Side-chain changes in a minibinder against a sigma-70 factor

The target was the DNA-directed RNA polymerase sigma-70 factor from Micrococcales.

Target sequence: MGMTFKSAAADAEFTRFVQQAAPSLLRTAWLLCGDEGRAEDLVQDALGKVYLKWGSVRAGRPAAYARRAIVNANTDRQRRRLPEILSSTAPDHSAETPSGLETIHSREVLLAALKKLPNRERQVVVLRYYVDLPEREVAEMLNVSLGSVKSSASRGLATLRASMSEKELRP

Starting binder sequence: MSEKERNAERARRMLRRFKPRFLRKLARMLREGVPEEEVREEARRILRMLPLAFKGIYGEEGEKAAREFVREFEDL

Modelled complex:
């Protein structure tokens, strides 16, 4: 049994990881950046990084590694200039399936509310309450103090409640 | 349309969007002075990963579509 057999088993394990993690990673990326196409790019790039280090990362927390890669890439100044504007509305329609379109309307309401948050507050709210990470892990991931995580979460949630409650009270 | 046909269509649509981003990434690396051999190695790594990730996201039809896409770059 050569190295190729072991590599094939590792590749199969990577594929199972992607199958399990991709839905959550895609939604996390979408909530962070607000564009379906850009979210897909972020996830594909993150999966490439996980794959590069699969031998060492597989035994630990590969989803956490991928999420960190997504967060870091999303804050990259160079990536602010991606042609997101050119395709921002198109990804919802061009990537569409009928059931996805209905879900997209609900996501658009949440996304609009998240876009009102400063980037740090958005990151904290998404990681704390959508991904459900402990405050200490979010602090480590974002390289900020625990106090900053607490205050960002508090301010972000207050803003979201005000924004989403206003829309939901639309009679 | 069957679930398999739907997954295949989604995978091919993703590949059409992926291709220009992939090429733009490689071109950017070259413009930034990354040695050509390192650019080729990065491309091969991405192309090796792609069918595996697509199988995970889109199933067997996604893997098949991604492998067809990868064949366009056999010279790398």
């Amino acid at each position: 049994m050569g190295m190729t057999f072991k590599s094939a088993a590792a590749d199969a394990e990577f594929t199972r990881f992607v199958q399990q993690a991709a839905p959550s990673l895609l939604r996390t990326a979408w909530l962070l950046c607000g564009d379906e196409g850009r979210a897909e790019d972020l996830v594909q790039d993150a999966l490439g990084k996980v794959y590069l280090k699969w031998g060492s990362v597989r035994a630990g927390r590969p989803a956490a590694y991928a999420r960190r890669a997504i967060v870091n890439a999303n804050t990259d100044r160079q990536r602010r200039r991606l042609p997101e504007i050119l395709s921002s509305t198109a990804p919802d329609h061009s990537a569409e399936t009928p059931s996805g379109l209905e879900t997209i309307h609900s996501r658009e309401v949440l996304l609009a509310a998240l876009k009102k948050l400063p980037n740090r507050e958005r990151q904290v709210v998404v990681l704390r309450y959508y991904v459900d990470l402990p405050e200490r892990e979010v602090a480590e991931m974002l390289n900020v103090s625990l106090g900053s995580v607490k205050s960002s979460a508090s301010r972000g949630l207050a803003t979201l409640r005000a924004s989403m409650s206003e829309k939901e009270l639309r009679p | 349309m069957s679930e398999k046909e739907r997954n295949a269509e989604r995978a091919r649509r993703m590949l059409r969007r992926f291709k220009p981003r992939f090429l733009r990434k490689l071109a950017r690396m070259l413009r930034e002075g990354v040695p050509e051999e390192e650019v080729r190695e990065e491309a091969r790594r991405i192309l090796r990963m792609l069918p595996l990730a697509f199988k995970g996201i889109y199933g067997e039809e996604g893997e098949k579509a991604a492998r067809e896409f990868v064949r366009e770059f056999e010279d790398l």

All structures and binding outcomes described here were predicted by computation, not measured.

With R13H and R48K, the binder likely ranked alongside the starting sequence, which remained the working design, the best so far and the parent of each new mutant. Binder position 13, in helix 1, had no lasting contact with either side chain. In helix 2, Arg48 had rested against the target's Tyr51, whereas Lys48 formed a salt bridge with the target's Asp11. One interaction may have compensated for the other.

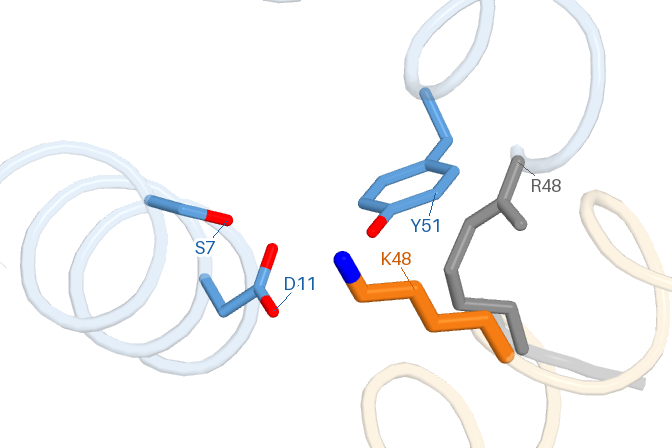
R48K near target Ser7, Asp11 and Tyr51, with the old side chain gray, the new one orange and target residues blue. These views use one predicted model apiece and draw its polar contacts as dashes; the text counts only contacts that most of the models share.

The predicted outcome of K55L and I57V was a large loss, and both were discarded. In helix 2, Lys55 had lain against the target's Thr15, and Ile57 against its Val18. The mutant could not be placed reliably on the target. Removing a charge and shortening a hydrophobic side chain could each have mattered.

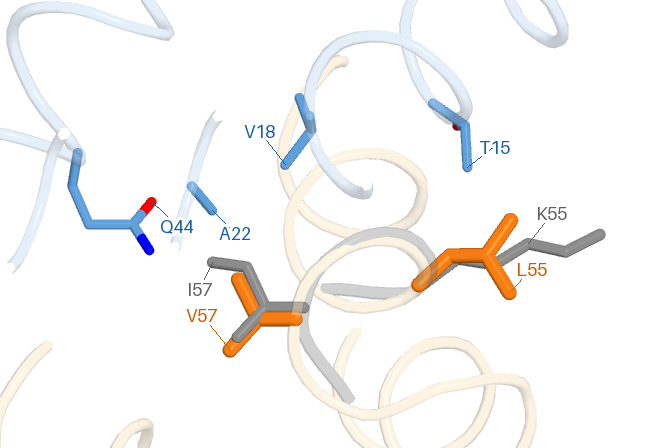
I57V and K55L, with the mutant laid onto the earlier pose, near target Thr15, Val18, Ala22 and Gln44.

Given K19R, predicted binding rose, and this mutant became the working design. Neither lysine nor arginine at this helix 1 position made a persistent contact with the target, so the contacts did not explain the gain.

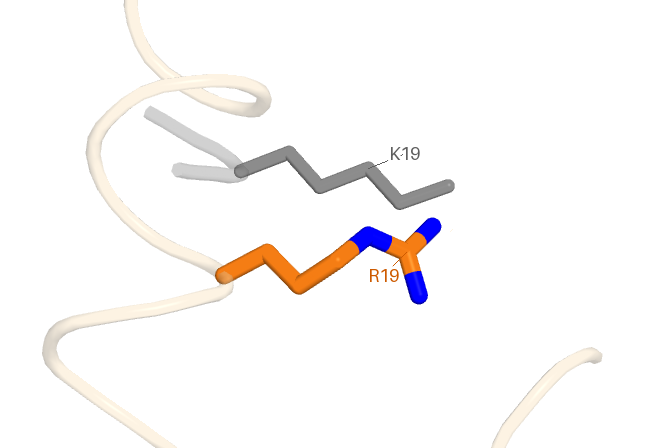
K19R, with no target residue close enough to be drawn.

With R17A, the binder likely ranked far below the working design. From helix 1, Arg17 had lain against the target's Gly37, hydrogen-bonded to its backbone, and formed salt bridges with Glu40 and Asp41. Alanine kept none of this. Binder Met14 also left target Gln44, and binder Leu52 lost its backbone hydrogen bond to target Thr15. Arginine's long, positively charged side chain apparently anchored the helix on this acidic patch, and it was retained.

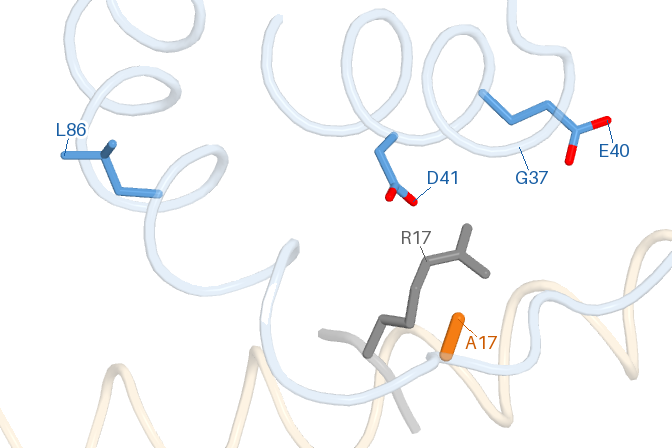
R17A near target Gly37, Glu40, Asp41 and Leu86.

For R17K with R24G, the computed outcome was a large loss, and the pair was dropped. Lys17 kept the charge but only grazed the target's Gly37 and Asp41, while Gly24 gave up Arg24's faint contact with target Glu84. The same Met14 and Leu52 contacts vanished as with R17A. Lysine probably could not match the spread of hydrogen bond donors on arginine, although glycine may also have destabilized helix 1.

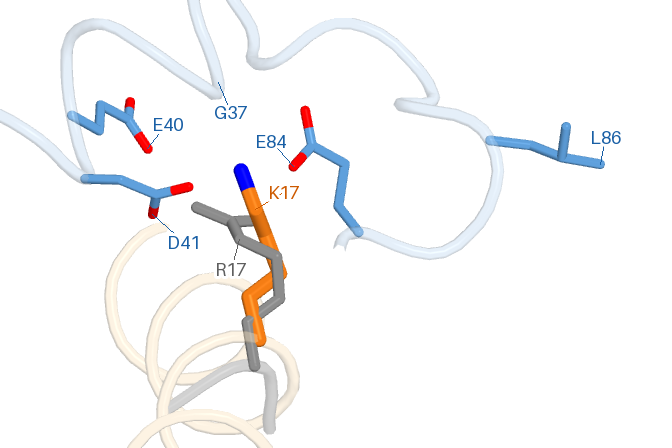
R17K near target Gly37, Glu40, Asp41, Glu84 and Leu86.

Modelled binding with M49F and A53G stayed level, leaving the working design unchanged. In helix 2, Met49 had nestled against the target's Phe14 and Tyr51. Phe49 kept these partners and also reached Gln44, Leu47 and Gly48. Gly53 still brushed target Phe14 and Val18 but lost alanine's light contact with Gln44 and Leu47, and the hydrogen bond from binder Leu52 to target Thr15 disappeared. The larger ring fitted, at least beside glycine, but brought no net benefit.

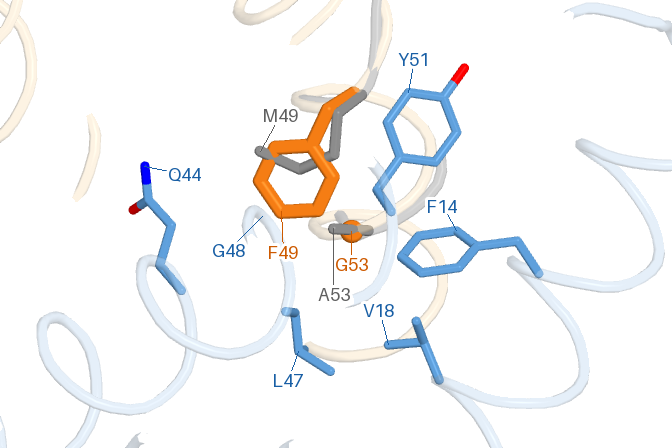
M49F and A53G near target Phe14, Val18, Gln44, Leu47, Gly48 and Tyr51.

Carrying L50V and K55E, the binder likely ranked below the working design, so neither was kept. Val50 lost Leu50's slight contact with the target's Gln44, and binder Met14 left Gln44 too. Glu55 lay against target Thr15 just as lysine had. The cost could have come from thinner packing around Gln44, or from adding negative charge near an already acidic surface.

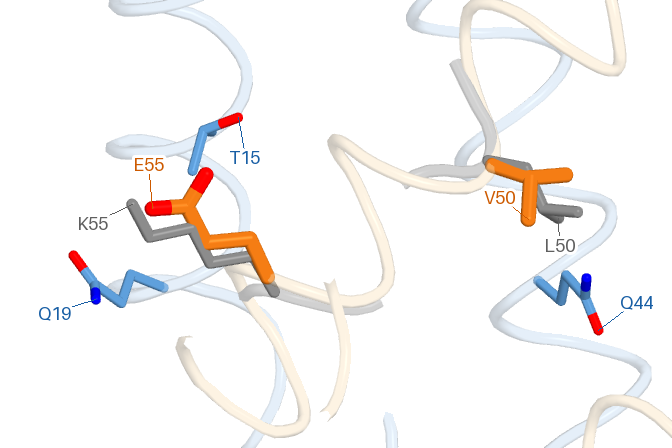
K55E and L50V near target Thr15, Gln19 and Gln44.

The outcome predicted for M49I and Y58E was a large loss, and both were set aside. Met49 had fitted against the target's Phe14 and Tyr51, and Tyr58 had skimmed its Glu40. No dependable bound arrangement emerged for the mutant. Isoleucine branches close to the backbone and may have fitted poorly, while Glu58 may have been repelled by target Glu40.

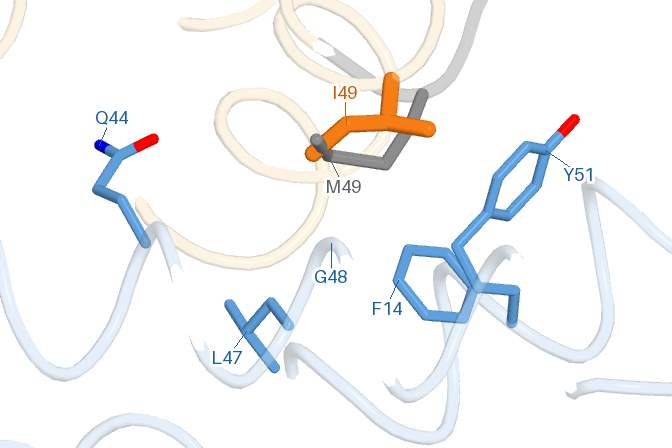
M49I near target Phe14, Gln44, Leu47, Gly48 and Tyr51.

Given L23K and I46M, computed binding rose, and both entered the working design. Neither position 23 in helix 1 nor position 46 in helix 2 held a consistent target contact before or after. The contacts therefore offered no explanation, and neither change could be credited alone.

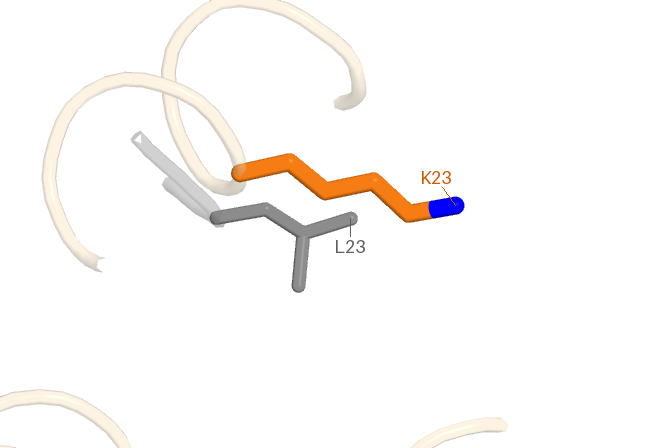
L23K, with no target residue near enough to show.

With L52F, the binder likely fell far below the working design, and leucine stayed. The binder's Leu52, in helix 2, had sat against the target's Asp11, Phe14 and Tyr51, with a backbone hydrogen bond to Thr15. Phenylalanine preserved all of these, so the contacts did not account for the loss. Perhaps the rigid ring fitted less comfortably among the same neighbours.

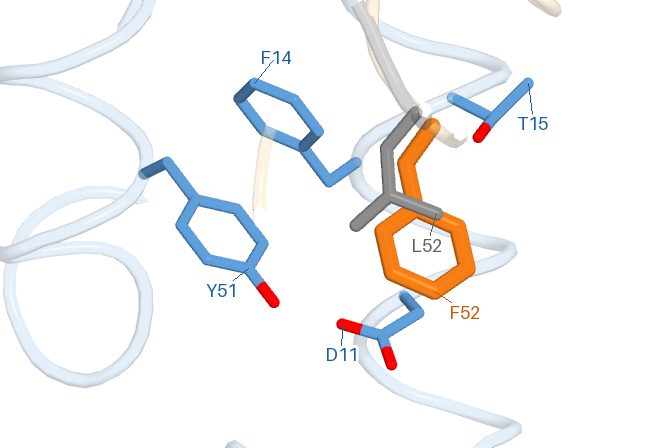
L52F near target Asp11, Phe14, Thr15 and Tyr51.

The modelled outcome of R45Q and L50A was a loss, and the working design stood. Arg45 in helix 2 had stretched across the target's Tyr51 and Leu52, but the shorter glutamine reached only Leu52. Ala50 no longer brushed target Gln44, and binder Met14 lost that partner too, though Arg17 gained a salt bridge to target Glu40. As in the mutant containing L50V, a smaller residue at 50 accompanied looser packing around Gln44, a possible shared cause.

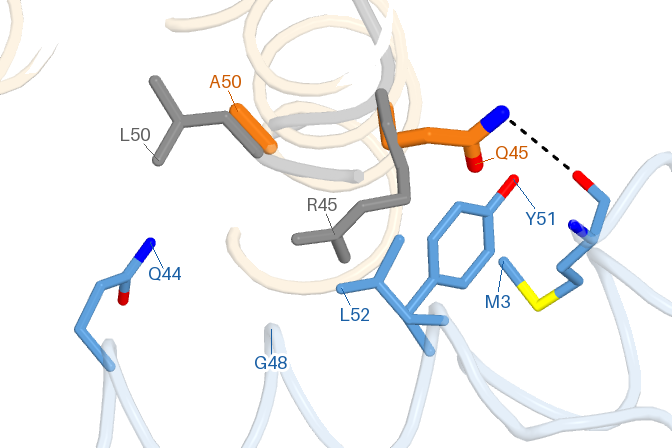
R45Q and L50A near target Met3, Gln44, Gly48, Tyr51 and Leu52.

Predicted binding with R17K and R48M dropped sharply, and neither was adopted. In the working design, Arg17 lay against the target's Gly37 and paired with Asp41, while Arg48 lightly touched target Tyr51. The mutant's position on the target was uncertain. Earlier results made position 17 the likelier cause, but removing the charge at 48 may have contributed.

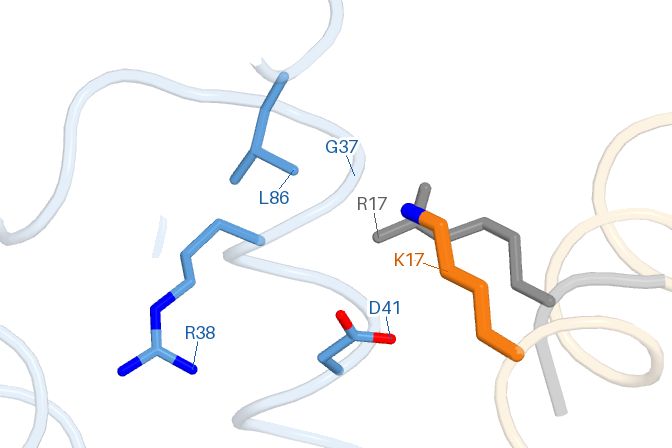
R17K near target Gly37, Arg38, Asp41 and Leu86.

With M49S and A53L, the binder likely ranked far below the working design, which was retained. Ser49 kept the target's Tyr51 but lost Phe14. Leu53 pressed against target Val18, Gln44 and Leu47, which alanine had only grazed, and binder Arg21 gained a hydrogen bond to Gln44. These additions did not compensate. Small, polar serine probably left Phe14 poorly covered, and leucine may have crowded the interface.

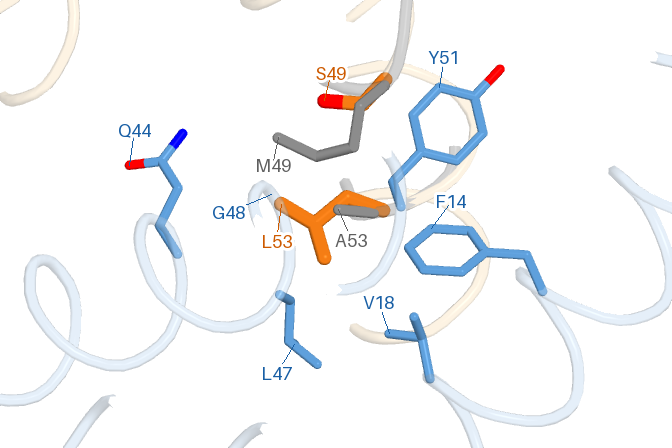
A53L and M49S near target Phe14, Val18, Gln44, Leu47, Gly48 and Tyr51.

The computed outcome of G56A was a large loss, so glycine stayed. Gly56 in helix 2 had just skimmed the target's Thr15, Val18 and Gln19. Alanine made firmer contact with Val18 and Gln19, but binder Leu52 lost its backbone hydrogen bond to Thr15. Even a methyl group seemed enough to wedge the helices apart.

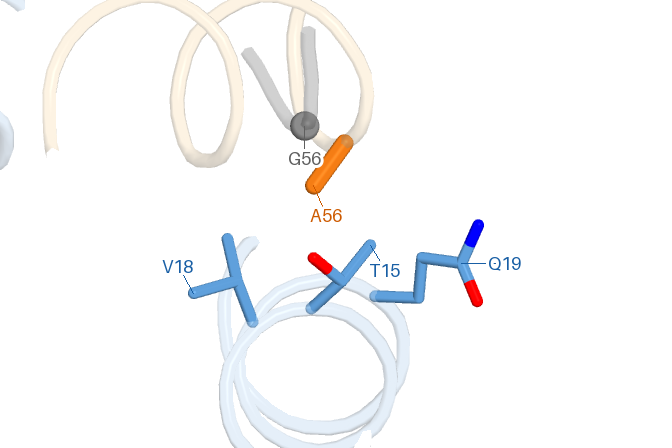
G56A near target Thr15, Val18 and Gln19.

Given R21F and G56A, expected binding dropped steeply, and the pair was rejected. Arg21 in helix 1 had rested on the target's Asp41 and formed salt bridges with Asp41 and Asp45. Uncharged Phe21 held no contact. The binder adopted a different pose, with Ala56 against target Phe14 and Leu47. Since G56A had been damaging alone, the cost of losing Arg21 could not be separated out.

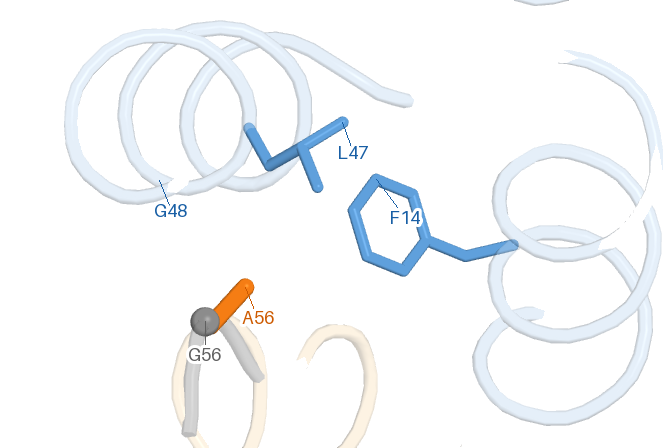
G56A, with the old binder laid onto the new pose, near target Phe14, Leu47 and Gly48.

With R13D and R17K, the binder likely ranked far below the working design, and both were discarded. Arg13 had by this stage formed a salt bridge with the target's Asp92, which aspartate could not make. Lys17 again only brushed target Gly37 and Asp41, losing the salt bridge. Binder Met14 gained contact with Asp41, but Arg21 stopped packing against it, and Ile57 left target Val18. Both changes plausibly weakened the hold of helix 1 on the target's acidic residues.

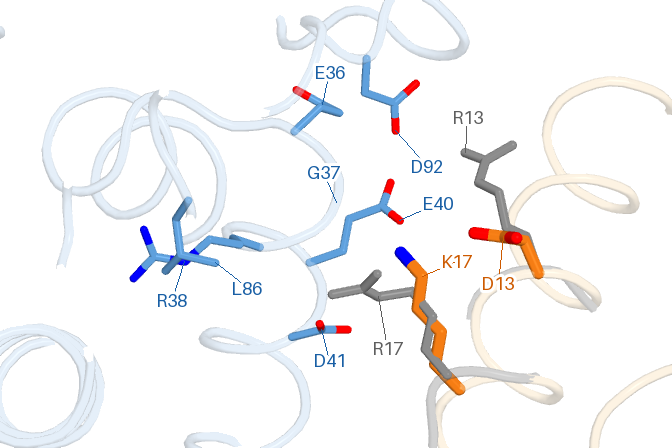
R17K and R13D near target Gly37, Glu40, Asp41 and Asp92.

The predicted outcome of E42Y and E74P was an improvement, and both joined the working design. In helix 2, Glu42 had made no lasting contact, whereas Tyr42 lay against the target's Leu52. Loop position 74 had no steady partner as glutamate or proline. Binder Met14 and Arg17 now packed against target Asp41, and Arg17 added a salt bridge to Glu40. Covering a leucine with an aromatic ring was a plausible benefit, as was shedding negative charge, but neither change was tested alone.

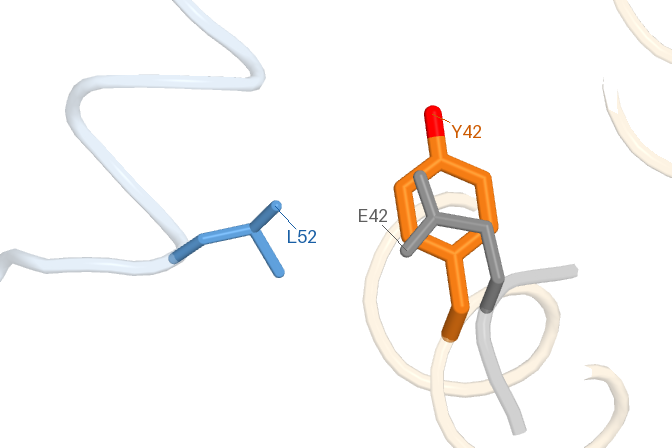
E42Y beside target Leu52.

Modelled binding with R17Y dropped, and arginine was kept. Tyr17 lay against the target's Leu86, giving up arginine's hydrogen bond to the Gly37 backbone, its packing against Gly37 and Asp41, and its salt bridges with Glu40 and Asp41. A new hydrophobic contact apparently could not replace that polar network.

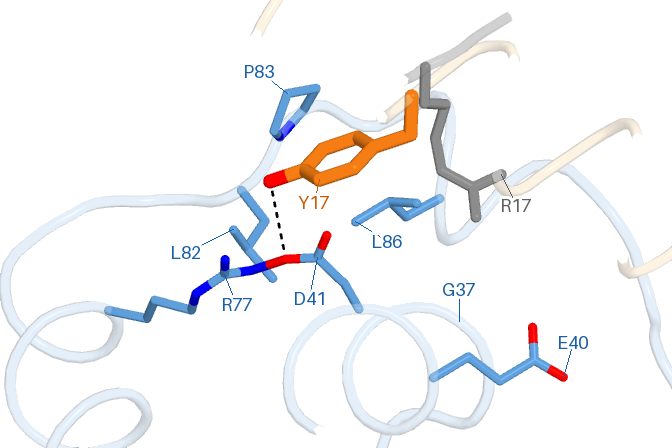
R17Y near target Gly37, Glu40, Asp41 and Leu86.

The best design overall carried K19R, L23K, I46M, E42Y and E74P. It was predicted to bind far better than the start, with a confidently modelled interface.

Final binder sequence: MSEKERNAERARRMLRRFRPRFKRKLARMLREGVPEEEVREYARRMLRMLPLAFKGIYGEEGEKAAREFVREFPDL

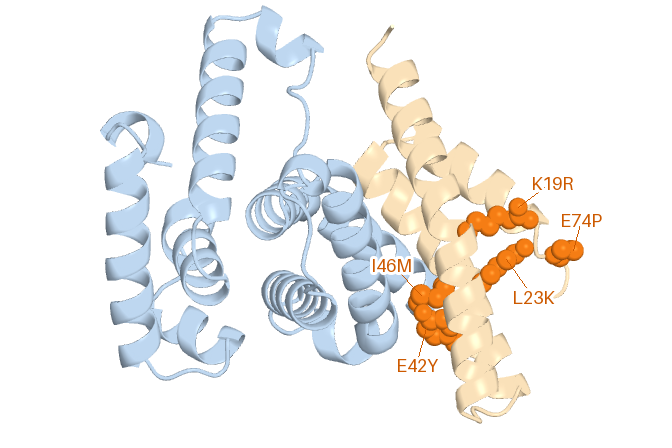
The final complex, with the target pale blue, the binder pale orange and side chains that differ from the start as orange spheres.

On helix 1, the predictions favored positive side chains facing the target's Glu40, Asp41 and Asp45. Arg17 had the clearest support, since alanine and tyrosine each did worse, as did every mutant containing lysine there. In the final model, binder Arg10 and Arg21 added salt bridges to this patch, while Met14 rested against target Asp41 and Gln44.

On helix 2, they favored a closely fitted, largely hydrophobic face. Binder Met49 and Leu52 covered target Phe14 and Tyr51, with phenylalanine tolerated at 49 alongside Gly53. Binder Lys55, Ile57 and Phe54 met target Thr15, Val18 and Gln44, respectively, and Gly56 appeared to allow a close approach. Binder Tyr42, Arg45 and Met46 gathered around target Leu52, although Met46 had shown no contact when introduced. Binder Arg48 bonded to target Asp11 and Tyr51, and lysine was tolerated there.

The predictions argued most directly against replacing binder Arg17, enlarging Gly56 or putting phenylalanine at binder position 52. Less certainly, because these changes came in pairs, they disfavored serine or isoleucine at 49, smaller residues at 50 and new acidic residues at 13, 55 or 58. Overall, they favored arginines on the target's acidic patch and well-sized side chains on its hydrophobic one, where extra contact alone did not ensure a gain.